Mutating a nanobody against a DUF3175 domain-containing protein

The target was a DUF3175 domain-containing protein from Comamonadaceae.

Target sequence: MTDTELTFTTALARVKFPPRCSCLKFVDSMVWFSQTRRGKQLTPAQSKYLASCVIRFQRQINANLVERARKELERLKAAEQGGGGAA

Starting nanobody, numbered sequentially along the chain: QVQLQESGGGLVQAGSSLRLACAATGSTVSDLIMGWYRQAPGKQRGMVAIIFNSGRTPYADSVKGRFTISRDNAKNTVYLQMNSLKPEDTATYYCHAYTLDDSTVPVRVYDYWGQGTQVTVSS

Predicted starting complex, target first:
């Protein structure tokens, strides 16, 4: 988990989620991961979903951190699509 | 500045119970993600239990069903109730908290550790 991902996770852990929100269990899992496997990498799917959760709950999160999440999500999407072999 | 103070450790017989407490100052426990860790001599520090802001409380498999983490917001304290203690539970137990300081740019995560409390379980 990168320092950026730890920061996203910590911000989301303070969010008040609606009942049965899909982000709730995911955020709990990311907090557990950060405390047990901090030196290990998330999967690209986990990294994208983490950033998307920050954006989804932007009203409860620092605006600078939300902007970092928008940039991170775009970077991850571009990296996934750029595997086609352009020269 | 957050400070964490553990208490409640001691020497007990196998099968006994203990209750650890972690009193926080400088922040409210409801604003922190808190947990208990333990370290036996010669081993790495390992996670025991976490209490999330959601109220969910995951446990390490080795303590599941025997240990219970809880939070008392009025006393600004997190507890670990340890039942059916085994010699393998012998360790220094640490309270841990982390939070986000979003008053700064860049936004930063801060970790806080207590000084530890010894739990010794004799057979």
């Amino acid at each position: 988990m990168t320092d950026t991902e730890l920061t996203f996770t910590t911000a989301l852990a303070r969010v008040k989620f609606p009942p049965r929100c899909s982000c709730l269990k995911f955020v709990d899992s990311m907090v557990w991961f950060s405390q047990t496997r901090r030196g290990k990498q998330l999967t690209p799917a986990q990294s994208k979903y983490l950033a998307s959760c920050v954006i989804r709950f932007q009203r409860q999160i620092n605006a600078n951190l939300v902007e970092r999440a928008r940039k991170e999500l775009e970077r991850l999407k571009a990296a996934e699509q750029g595997g086609g072999g352009a020269a | 500045q957050v400070q964490l103070q553990e208490s409640g450790g001691g020497l007990v017989q196998a099968g006994s119970s203990l209750r650890l407490a972690c009193a926080a100052t400088g922040s409210t426990v409801s604003d922190l993600i808190m947990g208990w860790y333990r370290q036996a001599p010669g081993k790495q520090r390992g996670m025991v239990a976490i209490i999330f802001n959601s109220g969910r409380t995951p446990y390490a498999d080795s303590v599941k069903g025997r240990f219970t983490i809880s939070r008392d917001n009025a006393k600004n304290t997190v507890y670990l109730q340890m039942n059916s203690l085994k010699p393998e539970d012998t360790a220094t137990y640490y309270c841990h908290a982390y939070t986000l300081d979003d008053s700064t740019v860049p936004v930063r995560v801060y970790d806080y550790w207590g000084q530890g409390t010894q739990v010794t379980v004799s057979s």

All structures and effects reported here came from computational prediction, and none was measured.

Mutant 1. L100->E put an acid in the binder's CDR3. The starting design could not be placed reliably on the target, so the leucine had no known partners. The mutant was a poorer predicted binder and was set aside. Its placement was also uncertain, leaving no contacts to explain the result.

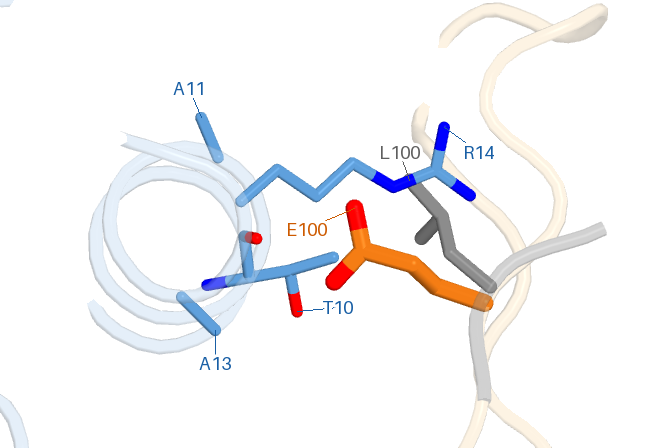
L100->E near target T10, A11, A13 and R14, with the old binder overlaid on the new pose, the old side chain gray, the new one orange and target residues blue. Throughout, dashed lines are the polar contacts of just the one model drawn; the text goes by what most predictions agree on, which may be fewer bonds.

Mutant 2. D111->Y replaced a CDR3 aspartate whose partners were likewise unknown. The mutation was predicted to improve binding, giving a new running best. The tyrosine lay against target L6, and its ring probably suited that hydrophobic side chain better than a carboxylate would.

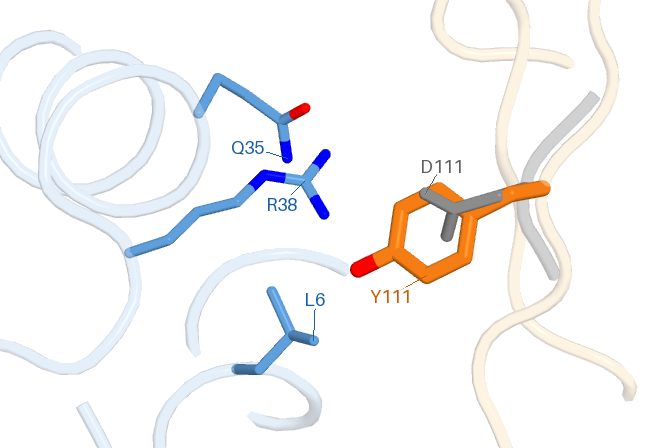
D111->Y with target L6, Q35 and R38.

Mutant 3. S54->N changed a CDR2 serine that made no consistent contact with the target. Predicted binding was essentially unchanged, and serine stayed. The asparagine hydrogen-bonded to target D28, and the backbone of binder L100 to target R14, but these bonds brought no evident net benefit.

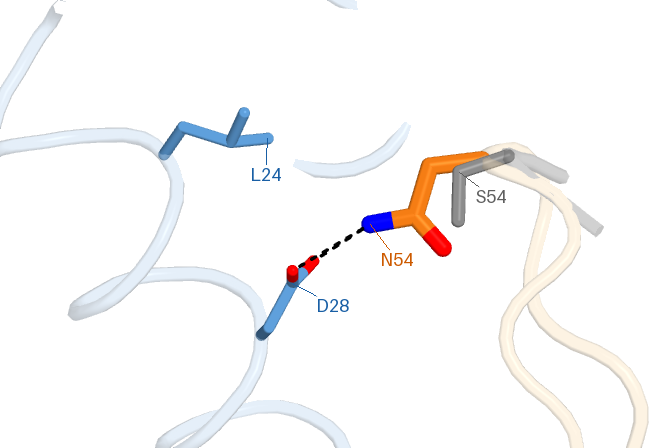
S54->N near target L24 and D28, with the old binder overlaid on the new pose.

Mutant 4. N53->P altered a CDR2 residue that rested against target R14. The mutant ranked better and became the running best. Proline touched R14 too, so a new partner was not the explanation. Its ring restricts the backbone and may have held the loop in a favorable shape.

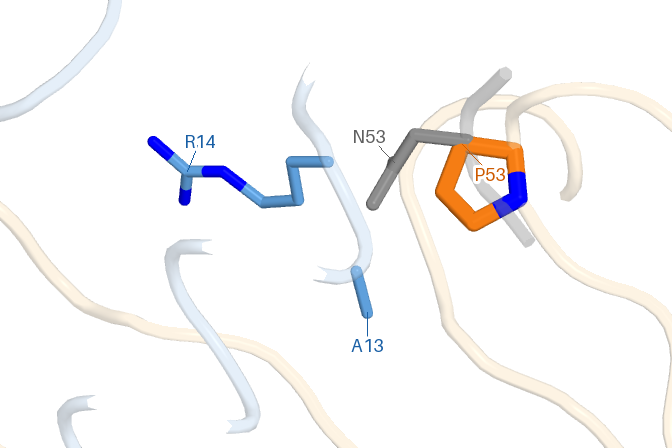
N53->P with target A13 and R14.

Mutant 5. Y98->F removed the hydroxyl from a CDR3 tyrosine lying against target T10 and Q35. Expected affinity hardly moved, and the mutation was not kept. Phenylalanine met the same residues, suggesting that the ring supplied the contact.

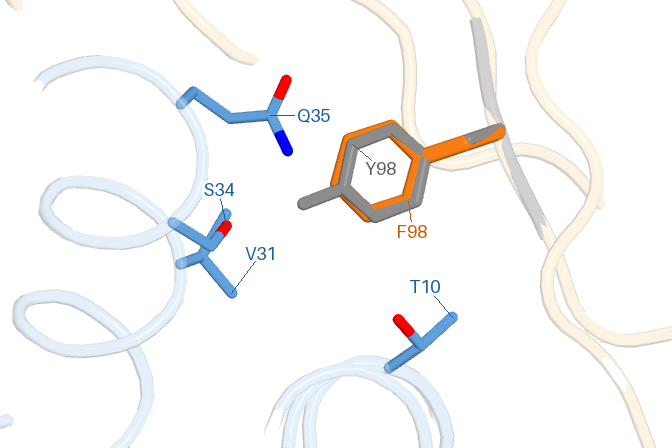
Y98->F with target T10, V31, S34 and Q35.

Mutant 6. Y59->F made the same substitution in CDR2, where the tyrosine only grazed target W32. This mutant ranked level with the running best and was dropped. Phenylalanine remained just as peripheral. A hydrogen bond from binder H96 to target Q35 disappeared at no apparent cost.

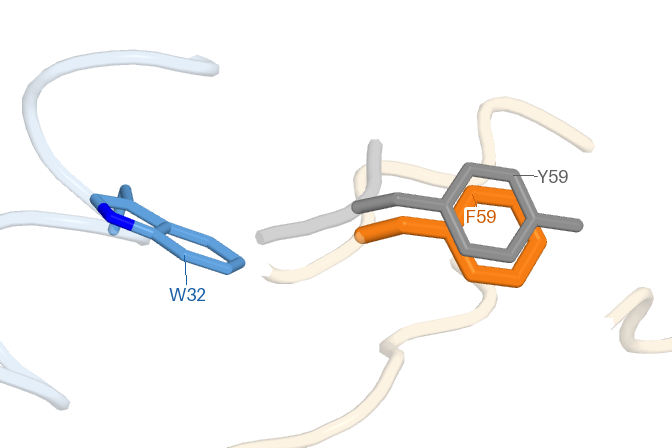
Y59->F with target W32.

Mutant 7. S54->N was made again, now beside binder P53, with the serine still lacking a regular partner. It was predicted to boost binding greatly and was carried forward. N54 settled against target A13, formed a main-chain hydrogen bond with it, and hydrogen-bonded to the backbone of A13 and V15. Binder P53 also reached A13 and framework M47 met target T36, while binder H96 lost its bond to Q35 and binder V109 left T7 and T10. The contrast with mutant 3 suggested that proline positioned the asparagine to engage exposed backbone at the end of a target helix.

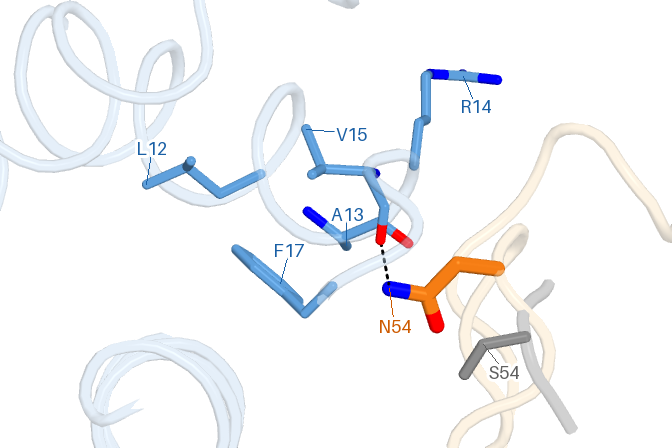
S54->N with target L12, A13, R14, V15 and F17.

Mutant 8. N54->M exchanged the asparagine bonded to target A13 and V15 for a longer, nonpolar residue. The mutant was a far poorer predicted binder, so N54 remained. Methionine lay against target K16 without those bonds, and binder F52 lost touch with A13. New CDR3 contacts with target R68 and T7 apparently could not make up for the missing amide.

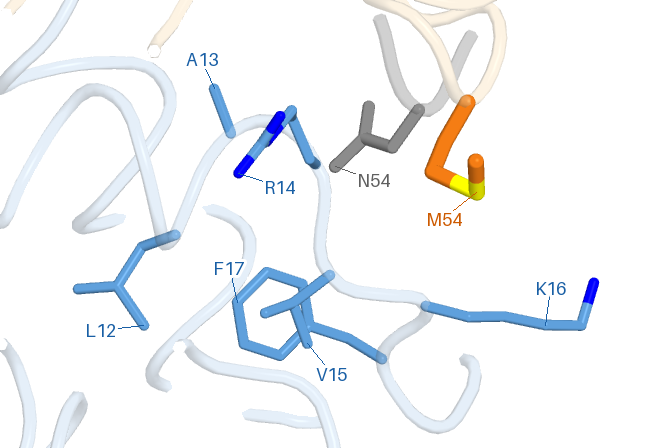
N54->M with target L12, A13, R14, V15, K16 and F17.

Mutant 9. H96->S shortened a residue at the base of CDR3 that only brushed target Q35. The mutation was expected to reduce affinity sharply and was rejected. Serine made no lasting contact, and binder N54 lost its packing and main-chain bond with target A13. So marginal a contact hardly explained the effect; histidine may instead have supported the arrangement of the loops.

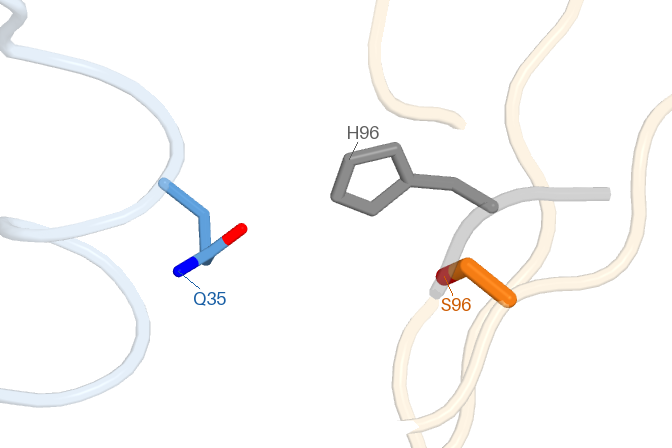
H96->S with target Q35.

Mutant 10. P53->G replaced the binder proline nestled against target A13 and R14. The mutant ranked far worse, and proline was retained. Glycine scarcely reached A13, and binder N54 no longer packed against it. The loop had probably lost both contact surface and rigidity.

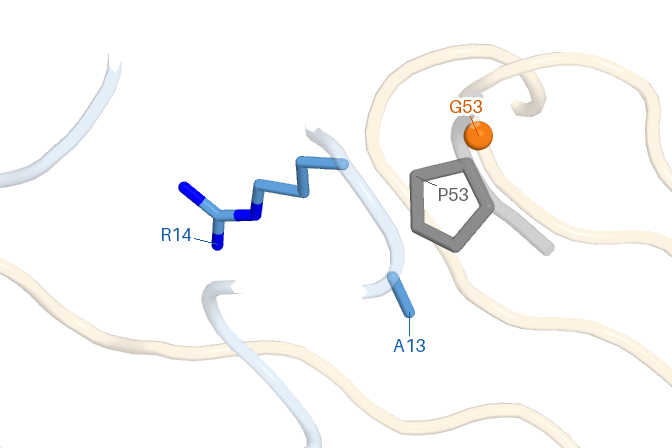
P53->G with target A13 and R14.

Mutant 11. M34->V/Y98->F combined a mutation at a CDR1 methionine that had no persistent target contact with one at the CDR3 tyrosine, then touching target Q35. The double mutant was a better predicted binder and became the running best. V34 stayed out of the interface, while F98 met both T10 and Q35. The backbone of binder V107 bonded to target R68, and binder Y111 regained target L6. Neither mutation could be credited individually, since Y98->F had been tested alone only in an earlier background and M34->V never had.

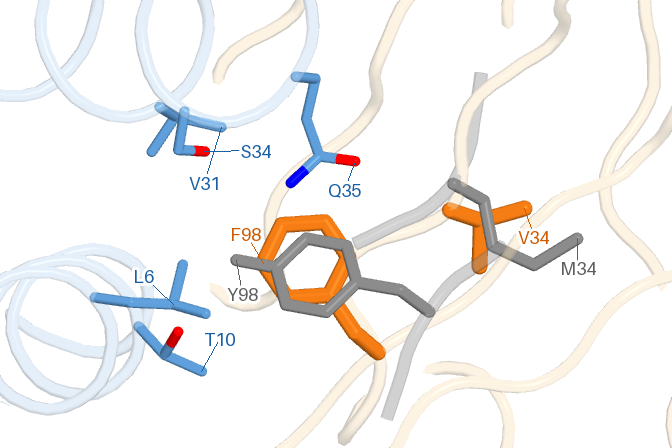
M34->V/Y98->F with target L6, T10, V31, S34 and Q35.

Mutant 12. V107->L enlarged the CDR3 residue whose backbone bonded to target R68. It made no real difference to predicted binding, and valine stayed. Leucine gave up that bond and leaned on target N62 and L65, perhaps an even trade.

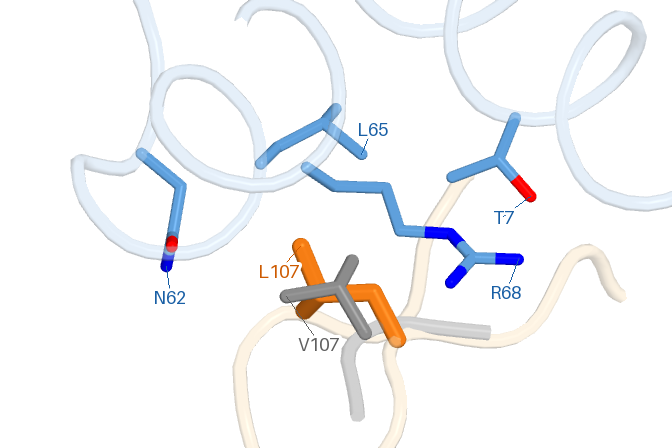
V107->L with target T7, N62, L65 and R68.

Mutant 13. P58->A changed a CDR2 proline that sat against target W32. The mutation was predicted to impair binding and was discarded. Alanine still touched W32, but binder F52 and P53 lost contact with target A13, and N54 lost its main-chain bond there. This proline, too, seemed to shape the loop.

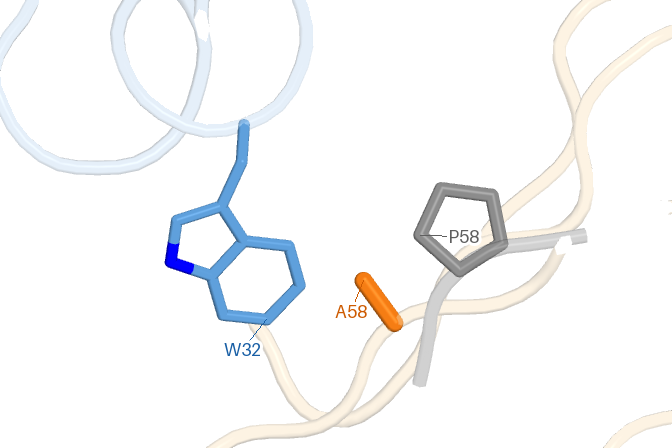
P58->A with target W32.

Mutant 14. T99->E substituted an acid for the CDR3 threonine that hydrogen-bonded to target R14. Predicted binding was greatly diminished, so T99 was kept. Despite the nearby arginine, glutamate found no stable partner. Binder F98 lost target T10 and binder L100 lost T7, although binder V107 gained T7. The longer, charged side chain probably fitted poorly and displaced the loop.

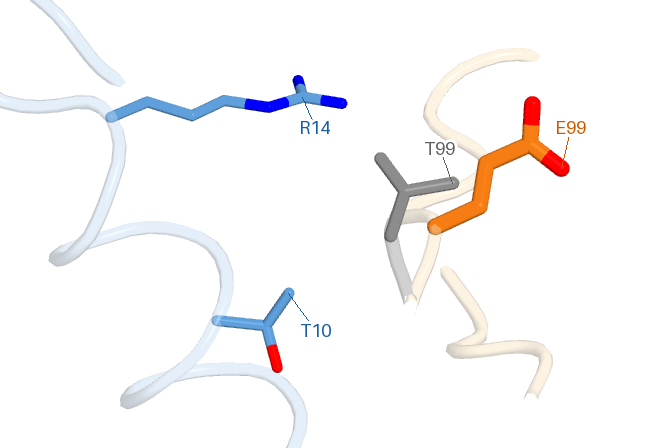
T99->E with target T10 and R14.

Mutant 15. D31->V removed the charge from a CDR1 aspartate in glancing contact with target R14. The mutant ranked about the same and was not adopted. Valine did not engage the target, and the aspartate had apparently contributed little.

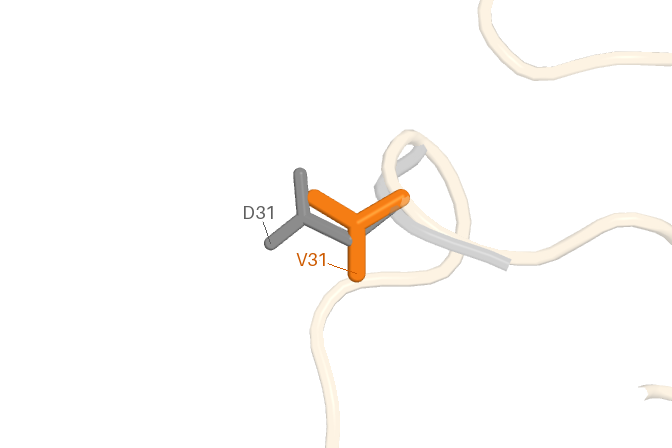
D31->V, with no target residue close enough to be drawn.

Mutant 16. P53->N restored the original residue in place of the binder proline touching target A13 and R14. This was expected to reduce affinity substantially, and the running best stood. Asparagine retained only R14, and binder N54 stopped packing against A13. As with glycine, a freer backbone seemed to position its neighbor less well.

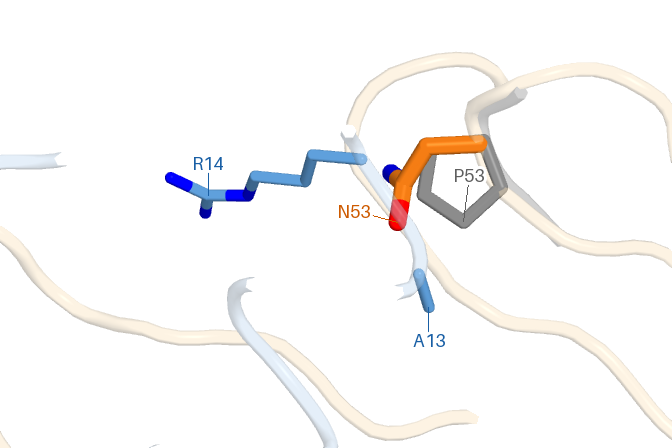
P53->N with target A13 and R14.

Mutant 17. N54->S returned serine to the binder position that bonded to target A13 and V15 and lay against A13 and R14. The mutant ranked far worse and was not kept. Serine merely skimmed A13 and V15, and binder F52 and P53 both lost A13. Although polar, it was probably too short to reproduce the amide's bonds.

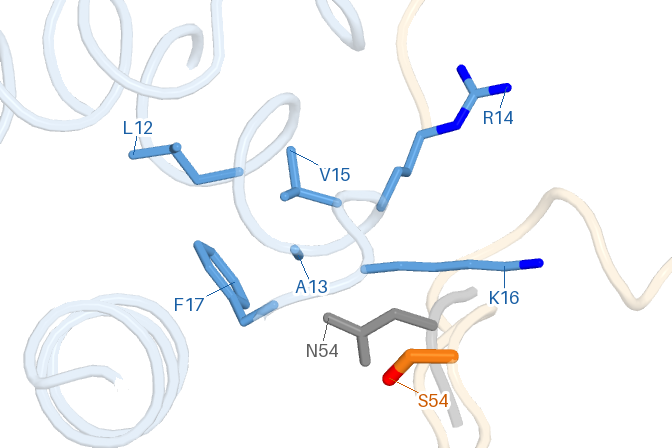
N54->S with target L12, A13, R14, V15, K16 and F17.

The overall best was mutant 11, carrying M34->V/N53->P/S54->N/Y98->F/D111->Y. It was a far better predicted binder than the start, with a confidently modelled interface.

Final sequence: QVQLQESGGGLVQAGSSLRLACAATGSTVSDLIVGWYRQAPGKQRGMVAIIFPNGRTPYADSVKGRFTISRDNAKNTVYLQMNSLKPEDTATYYCHAFTLDDSTVPVRVYYYWGQGTQVTVSS

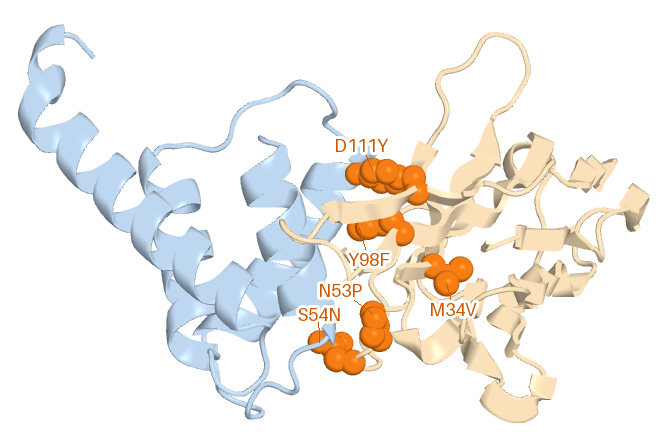
The final complex, with the target pale blue, the binder pale orange and side chains that differ from the start shown as orange spheres.

The predictions favored a firmly shaped CDR2, with proline at binder positions 53 and 58 and an asparagine at 54 bonding to the backbone of target A13 and V15. Around target R14 they favored a small hydrogen-bonding residue at binder 99, accompanied in the final model by the L100 backbone and a salt bridge from D102. Aromatic rings suited binder 98, against target T10 and Q35, and binder 111, against L6.

Other modelled contacts went untested. Hydrophobic binder residues I33, M47, I50 and F52 covered a surface including target T10, A13, V27, V31 and W32. Binder R56 formed a salt bridge with target D28, and binder Y37 hydrogen-bonded to target Q35.

Binder positions 31, 59 and 107 tolerated the substitutions tried. The predictions argued against loosening CDR2, putting methionine or serine at 54, shrinking H96 to serine despite its slight contact, and introducing glutamate at 99 or, in the starting design, at 100.